Tuning a nanobody against a Senegalimassilia decarboxylase family protein

The target was a carboxymuconolactone decarboxylase family protein from Senegalimassilia, possibly just one domain of it. The site was a mostly helical surface, with hydrophobic residues next to an acidic patch.

Target sequence: MAGHAFRLPGHRRVPRHAARCAKLRQRELVTFCYIAAQGGCDAQAKAHVAANLSVGNTKELLVAAVSSDLPFIGYPRTLNALAAIEDASK

Starting nanobody, 118 residues: QVQLVESGGGLVQAGGSLRLSCAASGSGASGLTYGWYRQAPGKQRDFLAVITVSGLAAYADSVKGRFTISRDNAKNTAYLQMNSLKVEDTAVYYCAASTRSDPYNPYWGQGTQVTVSS

Predicted structure:
Amino acid sequence: MAGHAFRLPGHRRVPRHAARCAKLRQRELVTFCYIAAQGGCDAQAKAHVAANLSVGNTKELLVAAVSSDLPFIGYPRTLNALAAIEDASK
Amino acid sequence: QVQLVESGGGLVQAGGSLRLSCAASGSGASGLTYGWYRQAPGKQRDFLAVITVSGLAAYADSVKGRFTISRDNAKNTAYLQMNSLKVEDTAVYYCAASTRSDPYNPYWGQGTQVTVSS
Repeated sequence: MAGHAFRLPGHRRVPRHAARCAKLRQRELVTFCYIAAQGGCDAQAKAHVAANLSVGNTKELLVAAVSSDLPFIGYPRTLNALAAIEDASK
Repeated sequence: QVQLVESGGGLVQAGGSLRLSCAASGSGASGLTYGWYRQAPGKQRDFLAVITVSGLAAYADSVKGRFTISRDNAKNTAYLQMNSLKVEDTAVYYCAASTRSDPYNPYWGQGTQVTVSS
């Protein structure tokens, strides 16, 4: 499922702190995408949106990730994922 | 029971634009979420876009940047603005709608034909 997980650019000068933060952001994004694809886990999806926001991922990034999965996960799972993003961003 | 009626399909040249409408009527027609699908002959139905009640939208990569889903809650109507149309966009376009609480049982329209000629 995580075949569209975001890869960091090949930037050789990323500081150690920035590299760790990028790893956390990537891990949280992939986890949200996995939960969204499973479906039926609205509370978990909302919690993982909050986790994504706390590590510096944006609402726009989460919507883009859901959009990339859209043809594969279908209408109900996409709707539930967007609803989770809305609820957690309030 | 909700009924969905798509309109706005037709014949258009490549590079052109069309706006599809999906009008919801009947008991429960307010407060729906909407999605658009299309199906070309001999192919599986493709999910294209969805919009929540508050207006948050997501798009398949194949149409992102060219298609825009929107809604008019006062009219219980969703729209699909299709720009920069390609021959590959030729299909029957279907509207789906559901309540937030029951997304697995959407209502479907009968579809509207879009034909893009080169």

Residues are numbered sequentially along each chain, not by an antibody scheme. All structures and binding outcomes here were computed, and none was measured.

In the starting model, the binder's T33, F47, V50 and S98 surrounded the target's Y75. CDR2 lay along the target's V63, S67, L82 and E86, while CDR3 reached P76, A83 and D87. Each trial was made from the best design so far and compared with it. Mutated residues always belong to the binder.

Trial 1 was T33V in CDR1, and predicted affinity stayed about level. Threonine had hydrogen bonded to the target's Y75 through both backbone and side chain, and packed on L79. Valine, similar in shape but without a hydroxyl, kept the backbone bond and packed on both residues. The hydroxyl seemed dispensable, but T33 stayed.

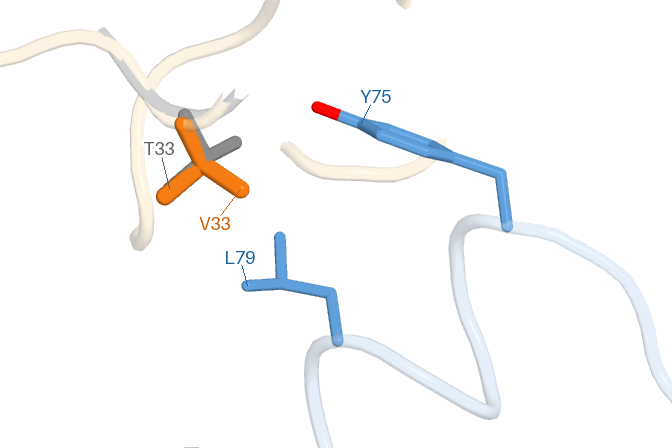
T33V beside the target's Y75 and L79, with the old side chain gray, the new one orange and target residues blue. The close-ups each come from a single predicted structure, whose polar contacts are dashed; the description keeps to bonds found in a majority of the models.

Trial 2 combined T33I, G35M and S54H, and ranked lower. No reliable pose emerged. The first two mutations added bulk near the target's Y75, which G35 had only grazed, and the third replaced a serine that hydrogen bonded to E86. Crowding was plausible, but no one mutation could be blamed.

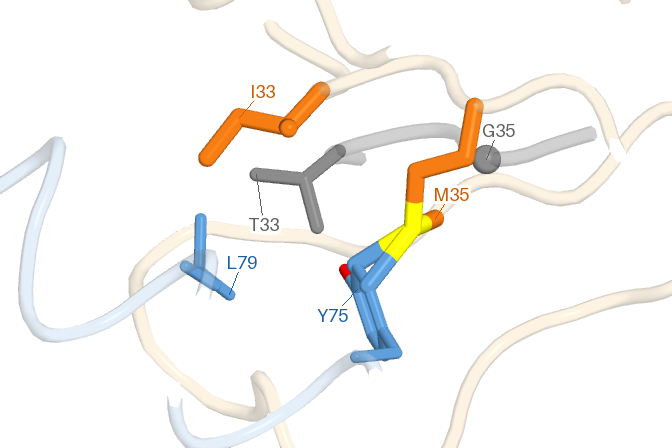
T33I and G35M with the target's Y75 and L79.

Trial 3, V50A in CDR2, was favored by the calculation. Valine had packed on the target's Y75 and T78, whereas alanine touched L79. Elsewhere, the binder's Y37 gained a hydrogen bond to the backbone of Y75, and its P106 began packing on that tyrosine. The smaller side chain probably let Y75 settle further into the binder. V50A was carried forward.

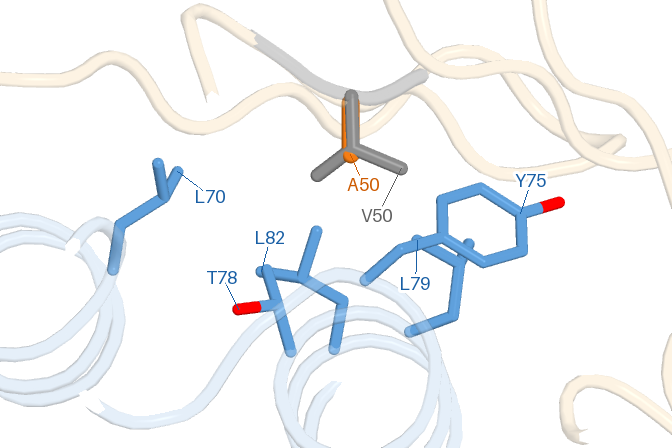
V50A among the target's L70, Y75, T78, L79 and L82.

In trial 4, T33L, T52N and Y104R together made predicted affinity fall sharply. The residues replaced had contacted the target's Y75 and L79, L82 and E86, and P76, respectively. With all three CDRs altered and no trustworthy model of the complex, this trial alone could not locate the damage.

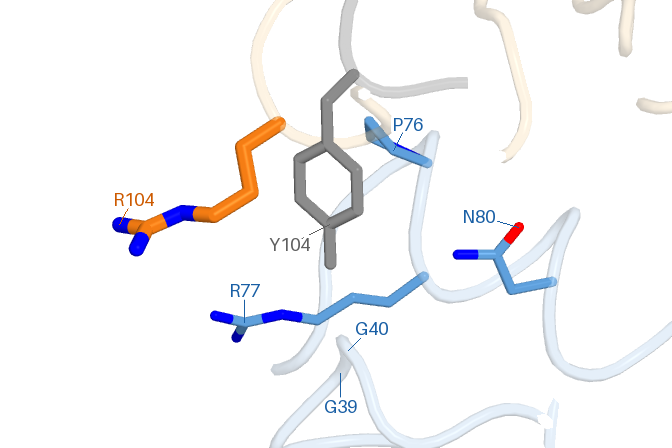
Y104R near the target's P76, R77 and N80.

Trial 5 tested T52N alone, and the predicted effect was strongly negative, with the binding mode left uncertain. Threonine had packed on the target's L82 and E86 while hydrogen bonding to E86. Asparagine can also donate a hydrogen bond, but its different reach and lack of a methyl group may have suited this half-hydrophobic spot poorly. This mutation could have been enough to explain trial 4.

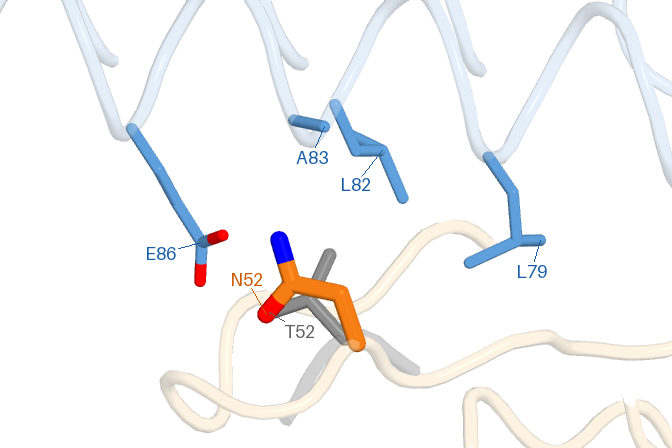
T52N laid onto the earlier design's pose, near the target's L79, L82, A83 and E86.

Trial 6, A57L in CDR2, ranked far lower and could not be placed with confidence. The alanine had scarcely reached the target's V63, so the contacts did not explain the loss. Leucine might have disturbed the shape of the loop itself.

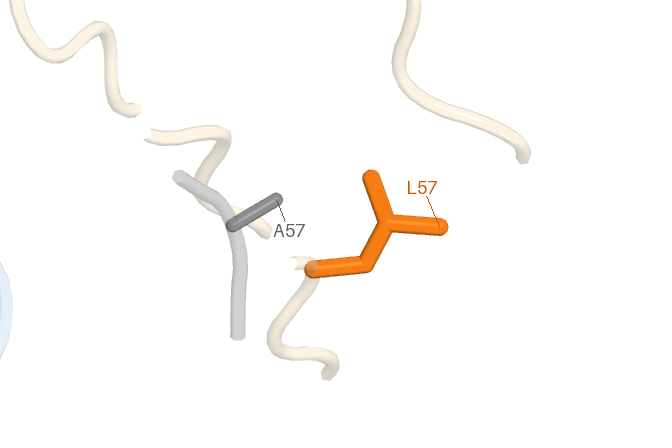
A57L, with no target residue close enough to be drawn.

Trial 7 brought in A50H, L56Y and A97W, which the calculation heavily disfavored. L56 had fitted against the target's K59, V63, L82, I85 and E86, while A50 touched L79 and A97 brushed Y75. Three aromatic rings may have overfilled the interface, though no dependable pose was available to show it.

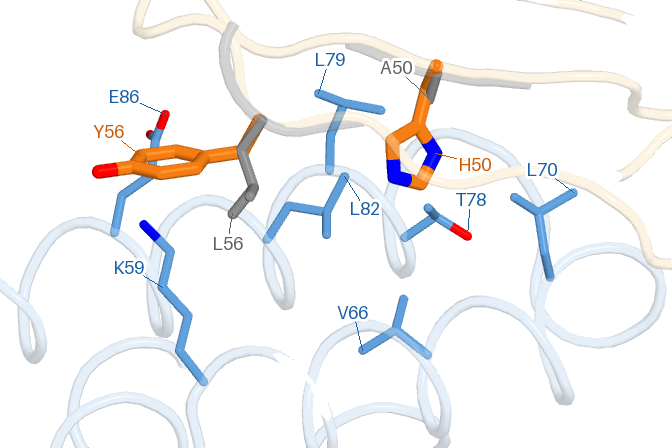
L56Y and A50H laid onto the earlier design's pose, near the target's K59, L70, T78, L79, L82 and E86.

With R100S in trial 8, predicted affinity fell steeply and the model no longer settled on a pose. This CDR3 arginine had formed a salt bridge with the target's D87. Serine has neither the charge nor the length to replace it, suggesting that the acidic patch needed a positive partner here.

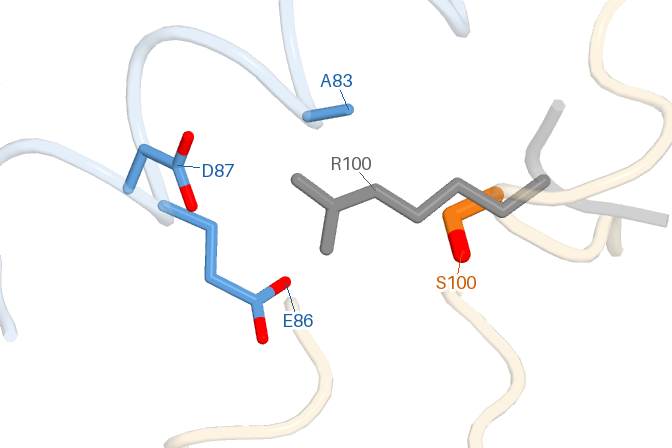
R100S opposite the target's A83, E86 and D87.

Trial 9 made G35Y, S98T and P103V, and ranked much lower, without a convincing complex. In CDR3, S98 had packed on the target's Y75 and hydrogen bonded to it through backbone and side chain, while P103 rested on P76. Added bulk near Y75 or loss of proline's rigidity could each have mattered.

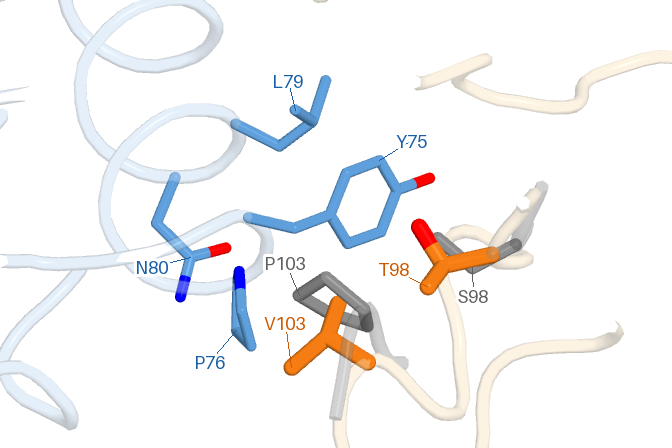
P103V and S98T laid onto the earlier design's pose, beside the target's Y75, P76, L79 and N80.

Trial 10 joined S54L, R100S and Y104G, with a large negative predicted effect and an unresolved pose. It removed the side chains that hydrogen bonded to the target's E86, paired with D87 and packed on P76. Since R100S had been so costly alone, little could be learned about the other two.

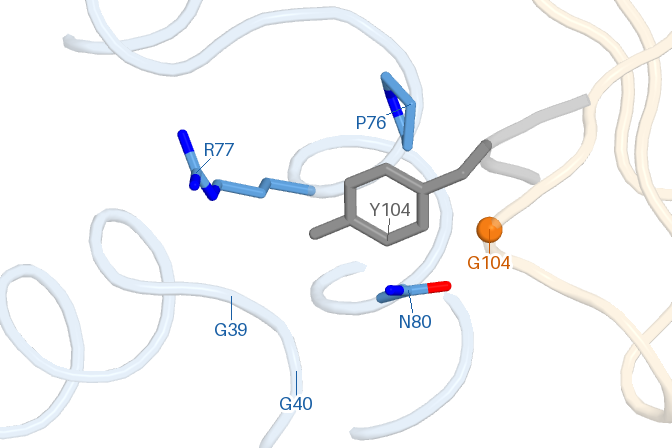
Y104G near the target's P76, R77 and N80.

Trial 11, with S54H, Y104L and P106M, was strongly disfavored by the calculation. The original residues had contacted the target's E86, P76 and Y75, respectively, and the variant had no credible placement. Replacing a tyrosine and a proline may have reshaped CDR3, but neither was tested separately.

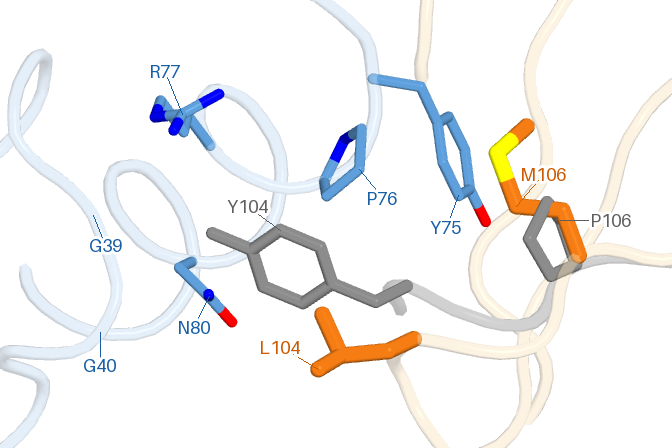
Y104L and P106M laid onto the earlier design's pose, near the target's Y75, P76, R77 and N80.

Trial 12 was T33D, and predicted affinity rose. Aspartate kept the backbone hydrogen bond to the target's Y75 and the packing on L79, but lost threonine's side-chain hydrogen bond, which again looked unnecessary. The binder's R100 also regained packing on the target's A83. Aspartate formed no salt bridge with the target, so the benefit may have been indirect, perhaps through loop positioning. T33D was kept alongside V50A.

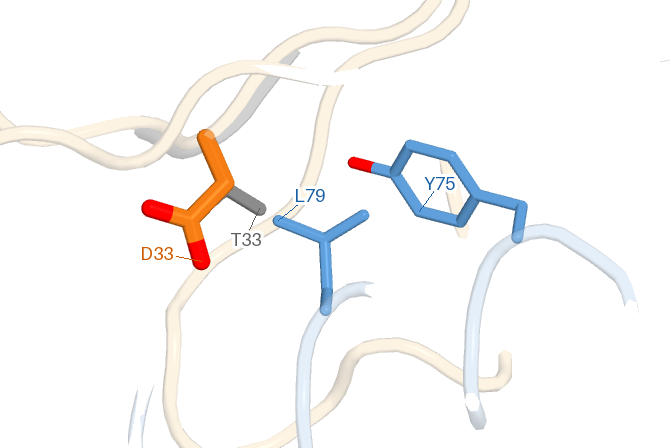
T33D beside the target's Y75 and L79.

In trial 13, S98I ranked far lower, and confidence in the pose was lost. Isoleucine removed the hydroxyl that had bonded to the target's Y75 and put a branched side chain against the ring. Threonine in trial 9 had kept the hydroxyl, so size may have mattered too, although that trial included other mutations.

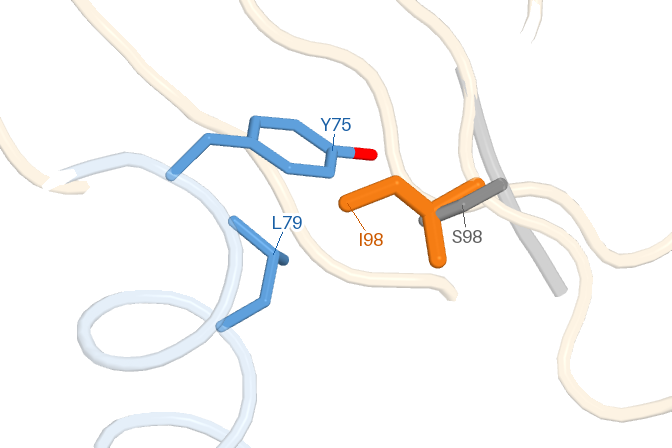
S98I laid onto the earlier design's pose, next to the target's Y75 and L79.

For A50L in trial 14, the predicted effect was negative. Alanine by then made only glancing contact with the target, whereas leucine packed on Y75, T78, L79 and L82. However, the binder's A96 and P106 both lost their packing on Y75. As with valine, a larger residue here seemed to hold the tyrosine away from other partners, so more local contact did not make a better design.

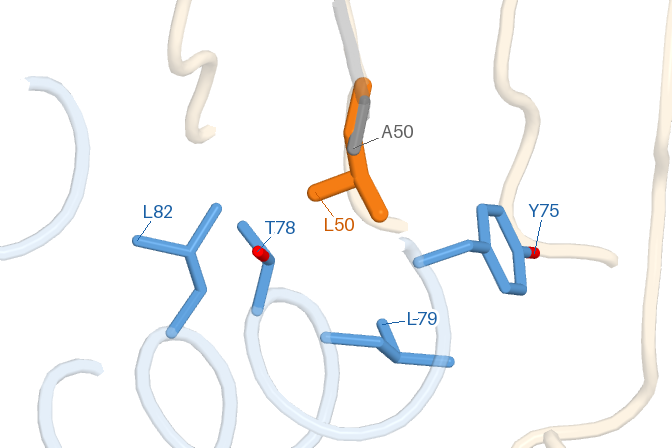
A50L against the target's Y75, T78, L79 and L82.

Trial 15 combined S54R, Y59L and A97G, and ranked higher. Arginine exchanged serine's hydrogen bond to the target's E86 for packing on E86 and a salt bridge with D87. L59 kept the backbone hydrogen bond to the target's S67, and G97, like alanine, only skimmed Y75. The binder also gained hydrogen bonds from its L56 backbone to E86 and from its D61 to S68. Extra positive charge at the acidic patch was a plausible reason, but no mutation was isolated. All three were carried forward.

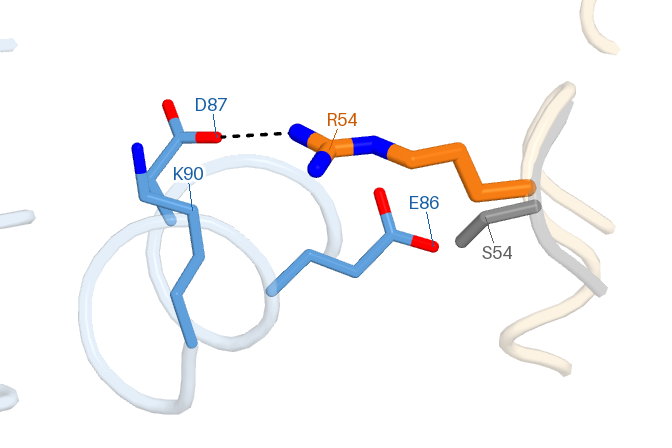
S54R facing the target's E86, D87 and K90.

Trial 16 introduced L56G, S98K and P106L, and predicted affinity fell a long way, leaving no reliable structure. Glycine removed the leucine side chain that had covered the target's V63, L82 and I85, while the other mutations altered residues packing on Y75. Any of these could have contributed.

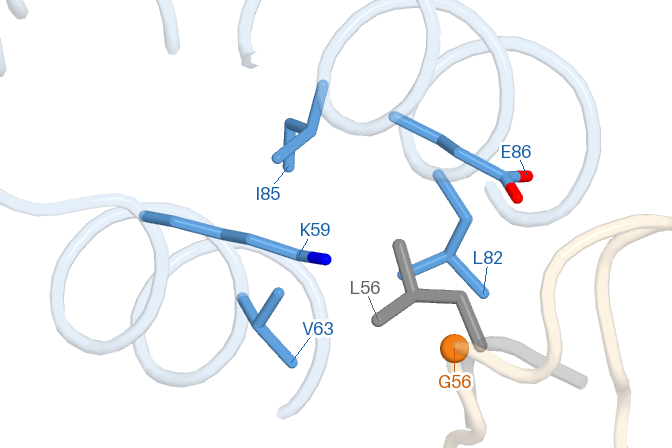
L56G near the target's K59, V63, L82, I85 and E86.

The best design overall came from trial 15 and carried T33D, V50A, S54R, Y59L and A97G. It ranked far higher than the start, with moderate confidence in its predicted interface.

Final sequence: QVQLVESGGGLVQAGGSLRLSCAASGSGASGLDYGWYRQAPGKQRDFLAAITVRGLAALADSVKGRFTISRDNAKNTAYLQMNSLKVEDTAVYYCAGSTRSDPYNPYWGQGTQVTVSS

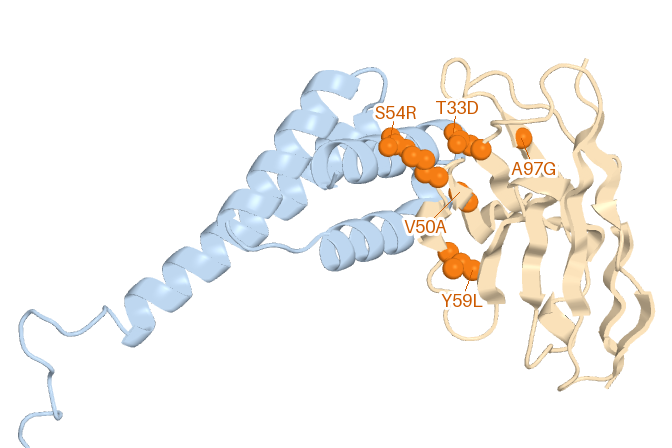
The final complex, with the target pale blue, the binder pale orange and side chains that differ from the start as orange spheres.

The predictions favored a close-fitting pocket for the target's Y75, lined by the binder's Y37, F47, A96, S98 and P106. They preferred alanine to valine or leucine at 50, serine to isoleucine at 98, and aspartate at 33, where the backbone supplied the hydrogen bond. Next to this pocket, the binder's P103 and Y104 covered the target's P76, though neither was tested alone.

On the helix carrying the target's L82 and E86, the predictions favored threonine at binder position 52 for packing plus a hydrogen bond, with L56 providing hydrophobic cover beside it. The acidic patch suited long, positive side chains: in the final model R54 paired with D87 and R100 with E86, and the evidence was firmer for R100. The changes to avoid, by these calculations, were added bulk around the target's Y75, asparagine at 52, leucine at 57 and loss of the arginine at 100.